# Tuning an antibody Fv against a RidA family protein

An aspartate in a loop of the target, a RidA family protein, meets the antibody's CDR-H3 through both backbone and side-chain hydrogen bonds. It belongs to an acidic site that extends onto helices bearing hydrophobic residues. All structures and binding effects described here are computed, and none has been measured.

Target sequence: MYLSGRTATDGDTDVLVGLGDIKAQTKQVLINLLAALELAGGTIDDIVRMRVYVTPPFSKELFAKIHEVRAEFFNKAHYPASTLVVVYQLAREGAMIEIDADAVIAQK

Starting Fv: VH: QVQLVQSGAEVKKPGASVKLSCKASGYTFTKYRMNWVRQAPGQGLEWIGRIDPKDGETSYAQKFQGRATLTADESTSTAYMELSSLRSEDTAVYFCARFYSASDPTIRAYWGQGTLVTVSS VL: DIQMTQSPSSLSASVGDRVTITCRASQSNRHLLNWYQQKPGKAPKLLIYALSDLASGVPSRFSGSGSGTDFTLTISSLQPEDFATYYCQQDGVLSSTFGQGTKVEIK

Predicted complex (target, then binder):
């Protein structure tokens, strides 16, 4: 299963949550990914790879904040493979982070 | 300012149905899902189901699938829950609730006052 | 449906005690984990939403955390108004589930 990129929008209202707050946006992006997994019969543990897109400015501190949030969601023993890149801009106004993911869900 | 006002207590016999109402005010009714939760005397909270008032989409706990029916009337901002084939173990206080939503700036959950349904022979 | 198993079912504590309540989910959906407080004859009150964030007006002595499928509500210094029943809740897109509850009683 391929999960398209998500930004920090509220799934009900399509309003960006957490303007200017990378931890709040990261949390909402991961919640949105989990919502998509739930609809497909999967869980967060089914994610095998993530691609993380962030806007400038980027720093070690910004990375640490993103990782702190991801650590709340993922099992330390089974962190998915992850690539993080800095991009000039994301399509959603005010978005600081976008994540897409690949998941392996056991279904028939 | 947000209020959920529920219908009054009901007494029913086994095998009957009950239809409860929950009138919402103080917000845009179609913006948020409405949930129904019950609590038997001395027992914990049990989720029954939810409805999206915008399009009528519903979901139910497996235990209530086929017995509970949720509806909503946008024109009166009122949600309804009907429970059929009542048994004595359905005796409980029934709540409607608007759960946490990331888009709600107040960061609160809102619950009705509860409606006691008593099922007895 | 996701199962939520809460422990202990009850506990006795004194004012000033640190209280810890645990909740276990049958699946890894912990970010949608909320905590409620309920007093007799009242509707539940939201304390913690989205695993660890405090609801409006909730004192900072309450905190939520989790790892894997295990979640914890902590009251750092129990106050007289904190004697109540506490419930965890998983609230996903398809369904919601409450734990069985934990009654916190005065010792």

Binder residues carry H: for the heavy chain or L: for the light chain, while target residues have no prefix. Numbering is sequential along each chain.

In the starting model, H:S103 engages that aspartate, D10, and H:R33 forms a salt bridge with D12. The light chain covers the helices, where L:V93 and L:L94 meet E38 and L39, and L:D53 pairs with K27.

## Mutant 1: H:S103W

For H:S103W, the prediction is weaker binding than the starting design. The serine hydrogen-bonds to D10 and rests against D10 and T13. With tryptophan, the complex cannot be modelled reliably, so its contacts are unknown. A bulky ring probably suits this close polar fit poorly, and the serine stays.

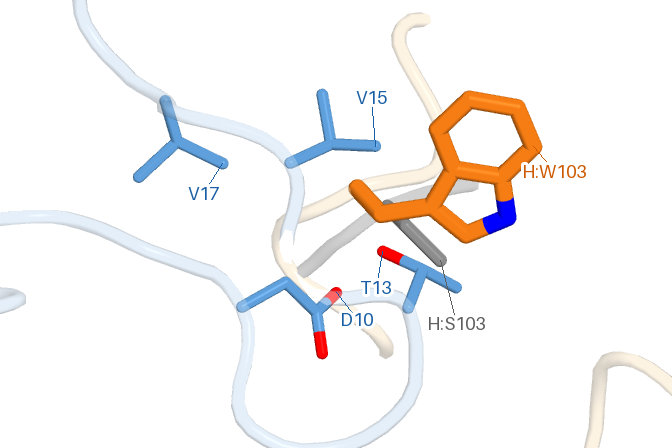
H:S103W beside target D10, T13, V15 and V17, with the old side chain gray, the new one orange and target residues blue. Throughout, dashed lines are the polar contacts of just the one model drawn; the text counts only contacts that most of the models share.

## Mutant 2: L:R30I

Compared with the best design so far, the binder carrying L:R30I shows essentially no change in predicted affinity. This CDR-L1 arginine has no consistent partner, and isoleucine only grazes L34. Next door, L:H31 trades contact with F73 for contact with A35. These differences may cancel out, and the change is not kept.

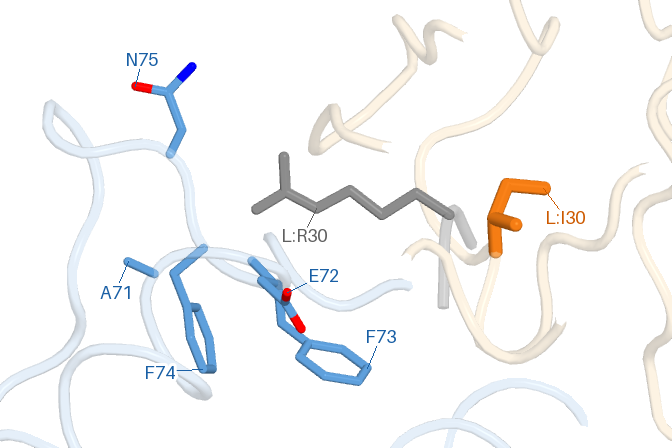
L:R30I with target A71, E72, F73, F74 and N75.

## Mutant 3: L:G92S

L:G92S is predicted to roughly match the best design so far. The CDR-L3 glycine hardly reaches E38, whereas serine hydrogen-bonds to it. A new hydrogen bond can bring little net benefit because both partners must give up water, which may be the case here. Glycine stays.

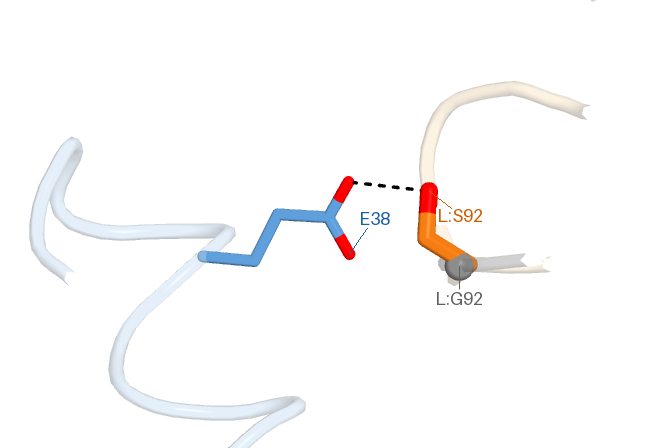
L:G92S beside target E38.

## Mutant 4: L:L94F

According to the structural model, L:L94F decreases binding. The CDR-L3 leucine lies against E38 and L39 while its backbone hydrogen-bonds to E38. No dependable binding arrangement emerges with phenylalanine. Both side chains are hydrophobic, so the ring's size or flat shape is the likelier problem. Leucine is retained.

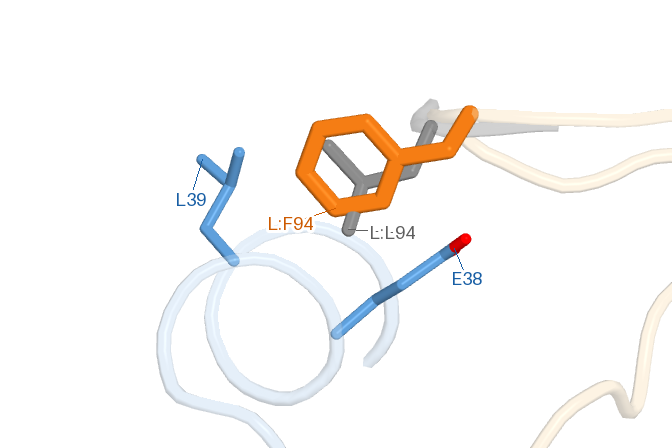
L:L94F beside target E38 and L39.

## Mutant 5: H:Y32H

If H:Y32H is introduced, binding is expected to improve. The CDR-H1 tyrosine makes no lasting contact, and histidine merely brushes T13. More happens in CDR-H3: H:S101 gains a hydrogen bond to D10, and H:S103 bonds to T13 and leans on V15. Meanwhile, L:H31 loses contact with L34.

The smaller ring may let CDR-H3 settle more closely against the target loop. H:Y32H is carried forward.

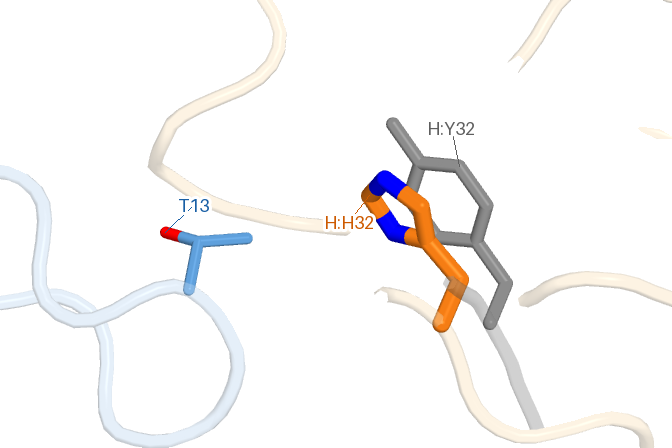
H:Y32H beside target T13.

## Mutant 6: H:K31D

For H:K31D, predicted binding is about unchanged from the best design so far. The CDR-H1 lysine skims D12 and T13. Aspartate sits more firmly against T13, but H:S103 loses its contact with V15. The gain and loss may offset each other, and lysine stays.

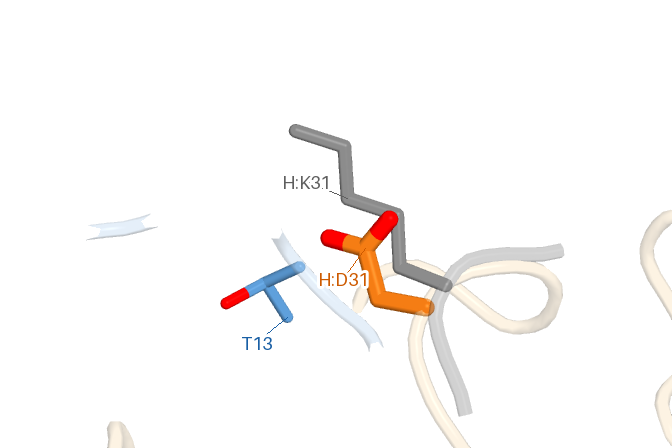
H:K31D beside target T13.

## Mutant 7: L:L94Y

Against the best design so far, the binder carrying L:L94Y shows a loss of predicted affinity. Leucine's fit against E38 and L39, with its backbone bond to E38, gives way to an uncertain placement. Tyrosine thus behaves like phenylalanine, suggesting that an aromatic ring is unwelcome with or without a hydroxyl. The change is dropped.

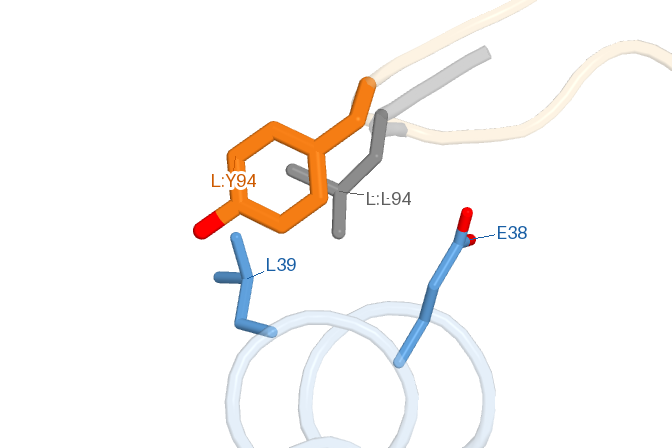
L:L94Y beside target E38 and L39.

## Mutant 8: H:S103N

H:S103N is predicted to underperform the best design so far. Serine now hydrogen-bonds to D10 and T13 and nestles against D10 and V15, whereas the asparagine mutant yields no trustworthy complex. Asparagine is polar and only modestly larger, so polarity alone seems insufficient. Together with tryptophan, it points to a need for serine's short reach. Serine stays.

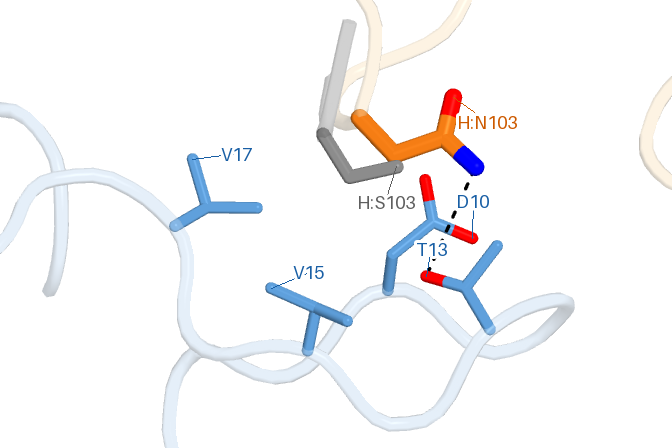
H:S103N beside target D10, T13, V15 and V17.

## Mutant 9: H:A102P

In the structural model, H:A102P increases binding. The CDR-H3 alanine touches V17 and makes a backbone hydrogen bond to D10. Proline gives up that bond but spreads its contact across D10, V17 and Q28.

Proline also restricts backbone motion, so a broader fit and a stiffer loop plausibly outweigh the lost bond. H:A102P joins H:Y32H in the best design so far.

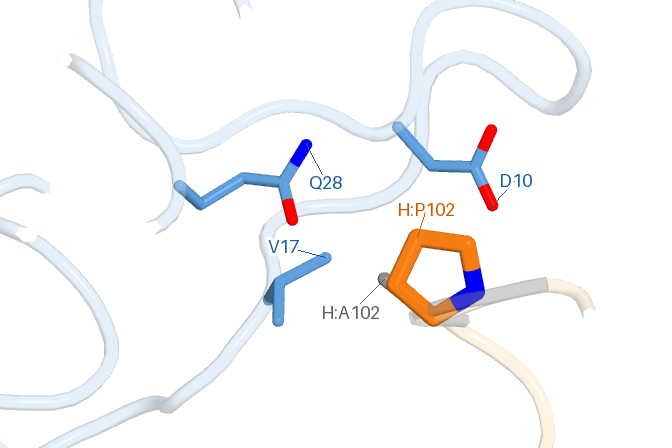
H:A102P beside target D10, V17 and Q28.

## Mutant 10: L:S95V

If L:S95V is introduced, binding is expected to stay about the same. Serine and valine both make only glancing contact with E38. This CDR-L3 position appears too peripheral for the added hydrophobic surface to matter, and the change is not kept.

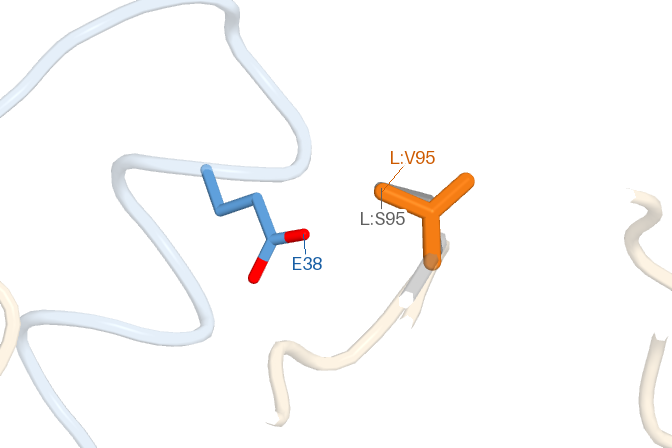
L:S95V beside target E38.

## Mutant 11: H:T106N

For H:T106N, the prediction is improved binding over the best design so far. Neither threonine nor asparagine holds a contact with the target from this CDR-H3 position, although L:L51 picks up contact with E72. An indirect effect on loop shape is possible, but the contacts do not establish a cause. The change is carried forward.

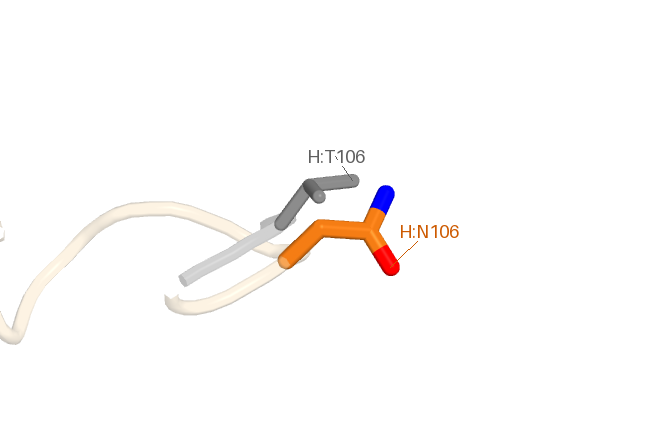
H:T106N, with no target residue close enough to be drawn.

## Mutant 12: H:K31D

Compared with the best design so far, which now includes H:A102P and H:T106N, the binder carrying H:K31D loses predicted affinity. Here lysine rests on T13, while aspartate only skims D12 and T13. Both L:L51 and L:S52 lose their hold on E72, and L:H31 swaps packing against E38 for F73.

Repulsion from D12 could contribute, but cannot alone explain why the same change is neutral in mutant 6. Its effect seems to depend on the surrounding design. Lysine stays.

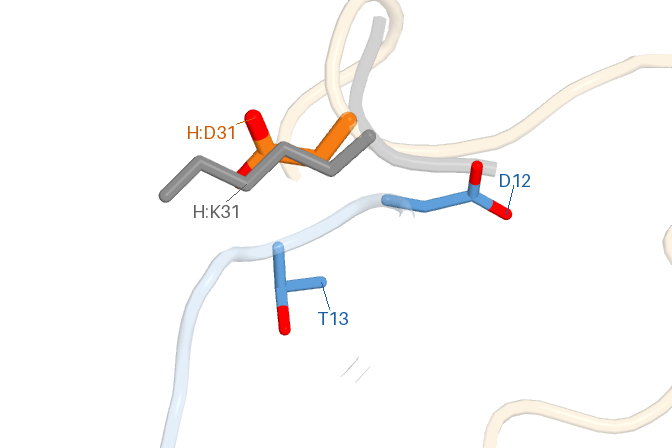
H:K31D beside target D12 and T13.

## Mutant 13: H:P102A

H:P102A is predicted to fall far behind the best design so far. Proline contacts D10, V17 and Q28, while the restored alanine keeps only V17 and does not recover its earlier backbone bond to D10. Reversing a change tests whether it still matters after others have accumulated. This result supports the value of the proline, which is retained.

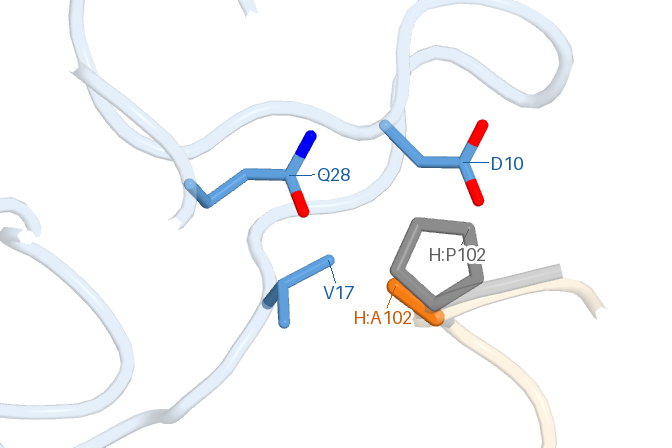
H:P102A beside target D10, V17 and Q28.

## Mutant 14: L:A50W

According to the model, L:A50W decreases binding. The CDR-L2 alanine makes a backbone hydrogen bond to K27. Tryptophan instead lies across K27, Q28 and I31, and the antibody shifts on the target. L:H31 moves its packing from E38 to E72 and F73, H:P102 loses Q28, and L:L51 loses E72.

The large ring seems to gain local contact at the expense of the wider fit. Alanine stays.

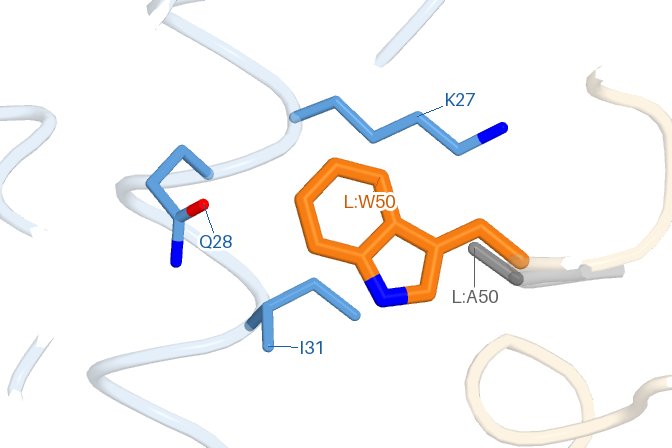
L:A50W beside target K27, Q28 and I31.

## Mutant 15: H:R33M

If H:R33M is introduced, binding is expected to weaken. The CDR-H1 arginine forms a salt bridge with D12, which methionine scarcely touches. Methionine is long and flexible but uncharged, so losing the charge pair is the likely cause. Arginine stays.

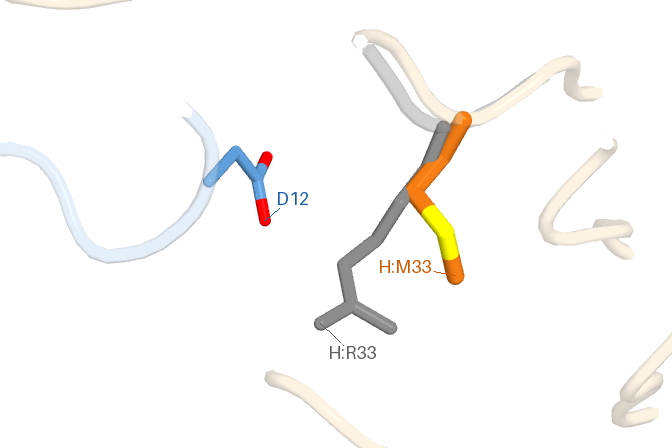
H:R33M beside target D12.

## The resulting design

The best design overall carries H:Y32H, H:A102P and H:T106N. It is predicted to bind far better than the starting Fv, and its interface is modelled with confidence.

Final Fv: VH: QVQLVQSGAEVKKPGASVKLSCKASGYTFTKHRMNWVRQAPGQGLEWIGRIDPKDGETSYAQKFQGRATLTADESTSTAYMELSSLRSEDTAVYFCARFYSPSDPNIRAYWGQGTLVTVSS VL: DIQMTQSPSSLSASVGDRVTITCRASQSNRHLLNWYQQKPGKAPKLLIYALSDLASGVPSRFSGSGSGTDFTLTISSLQPEDFATYYCQQDGVLSSTFGQGTKVEIK

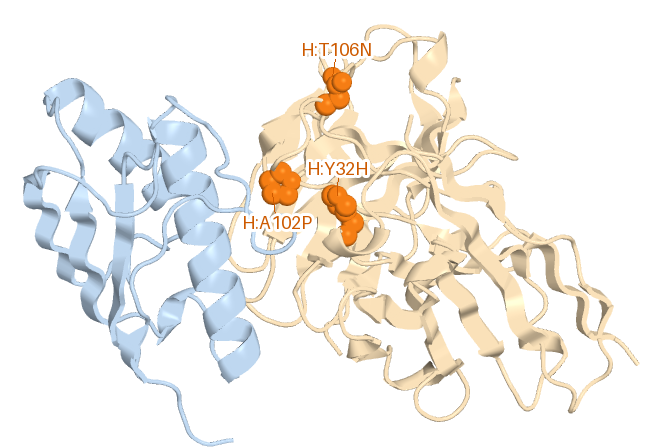
The whole final complex, with the target pale blue, the binder pale orange and side chains that differ from the start as orange spheres.

## What this target wants from a binder

At the target's acidic loop, the predictions favor a compact, closely fitted CDR-H3. H:S101 and H:S103 supply small hydrogen-bonding side chains for D10, and H:P102 lays its ring against D10, V17 and Q28. Nearby, H:R33 provides a positive charge for D12, and H:K31 rests on T13. H:H32 and H:N106 appear to help indirectly.

Along the helices, the favored design places aliphatic L:V93 and L:L94 against L39, with their backbones bonded to E38, and keeps L:A50 small beside K27. Its model also shows L:D53 paired with K27, L:L32 covering I31, L34 and F73, and L:L51 and L:S52 engaging E72. L:H31 bonds to E38 and L:N29 to I44 and D45, though none of these further positions is tested by a change of its own.

The predictions argue against aromatic rings at L:94, tryptophan at L:50, larger side chains at H:103, an acid at H:31 in the final design, and removing the proline at H:102 or the charge at H:33. They favor keeping the existing fit intact, since an added contact does not by itself mean stronger predicted binding.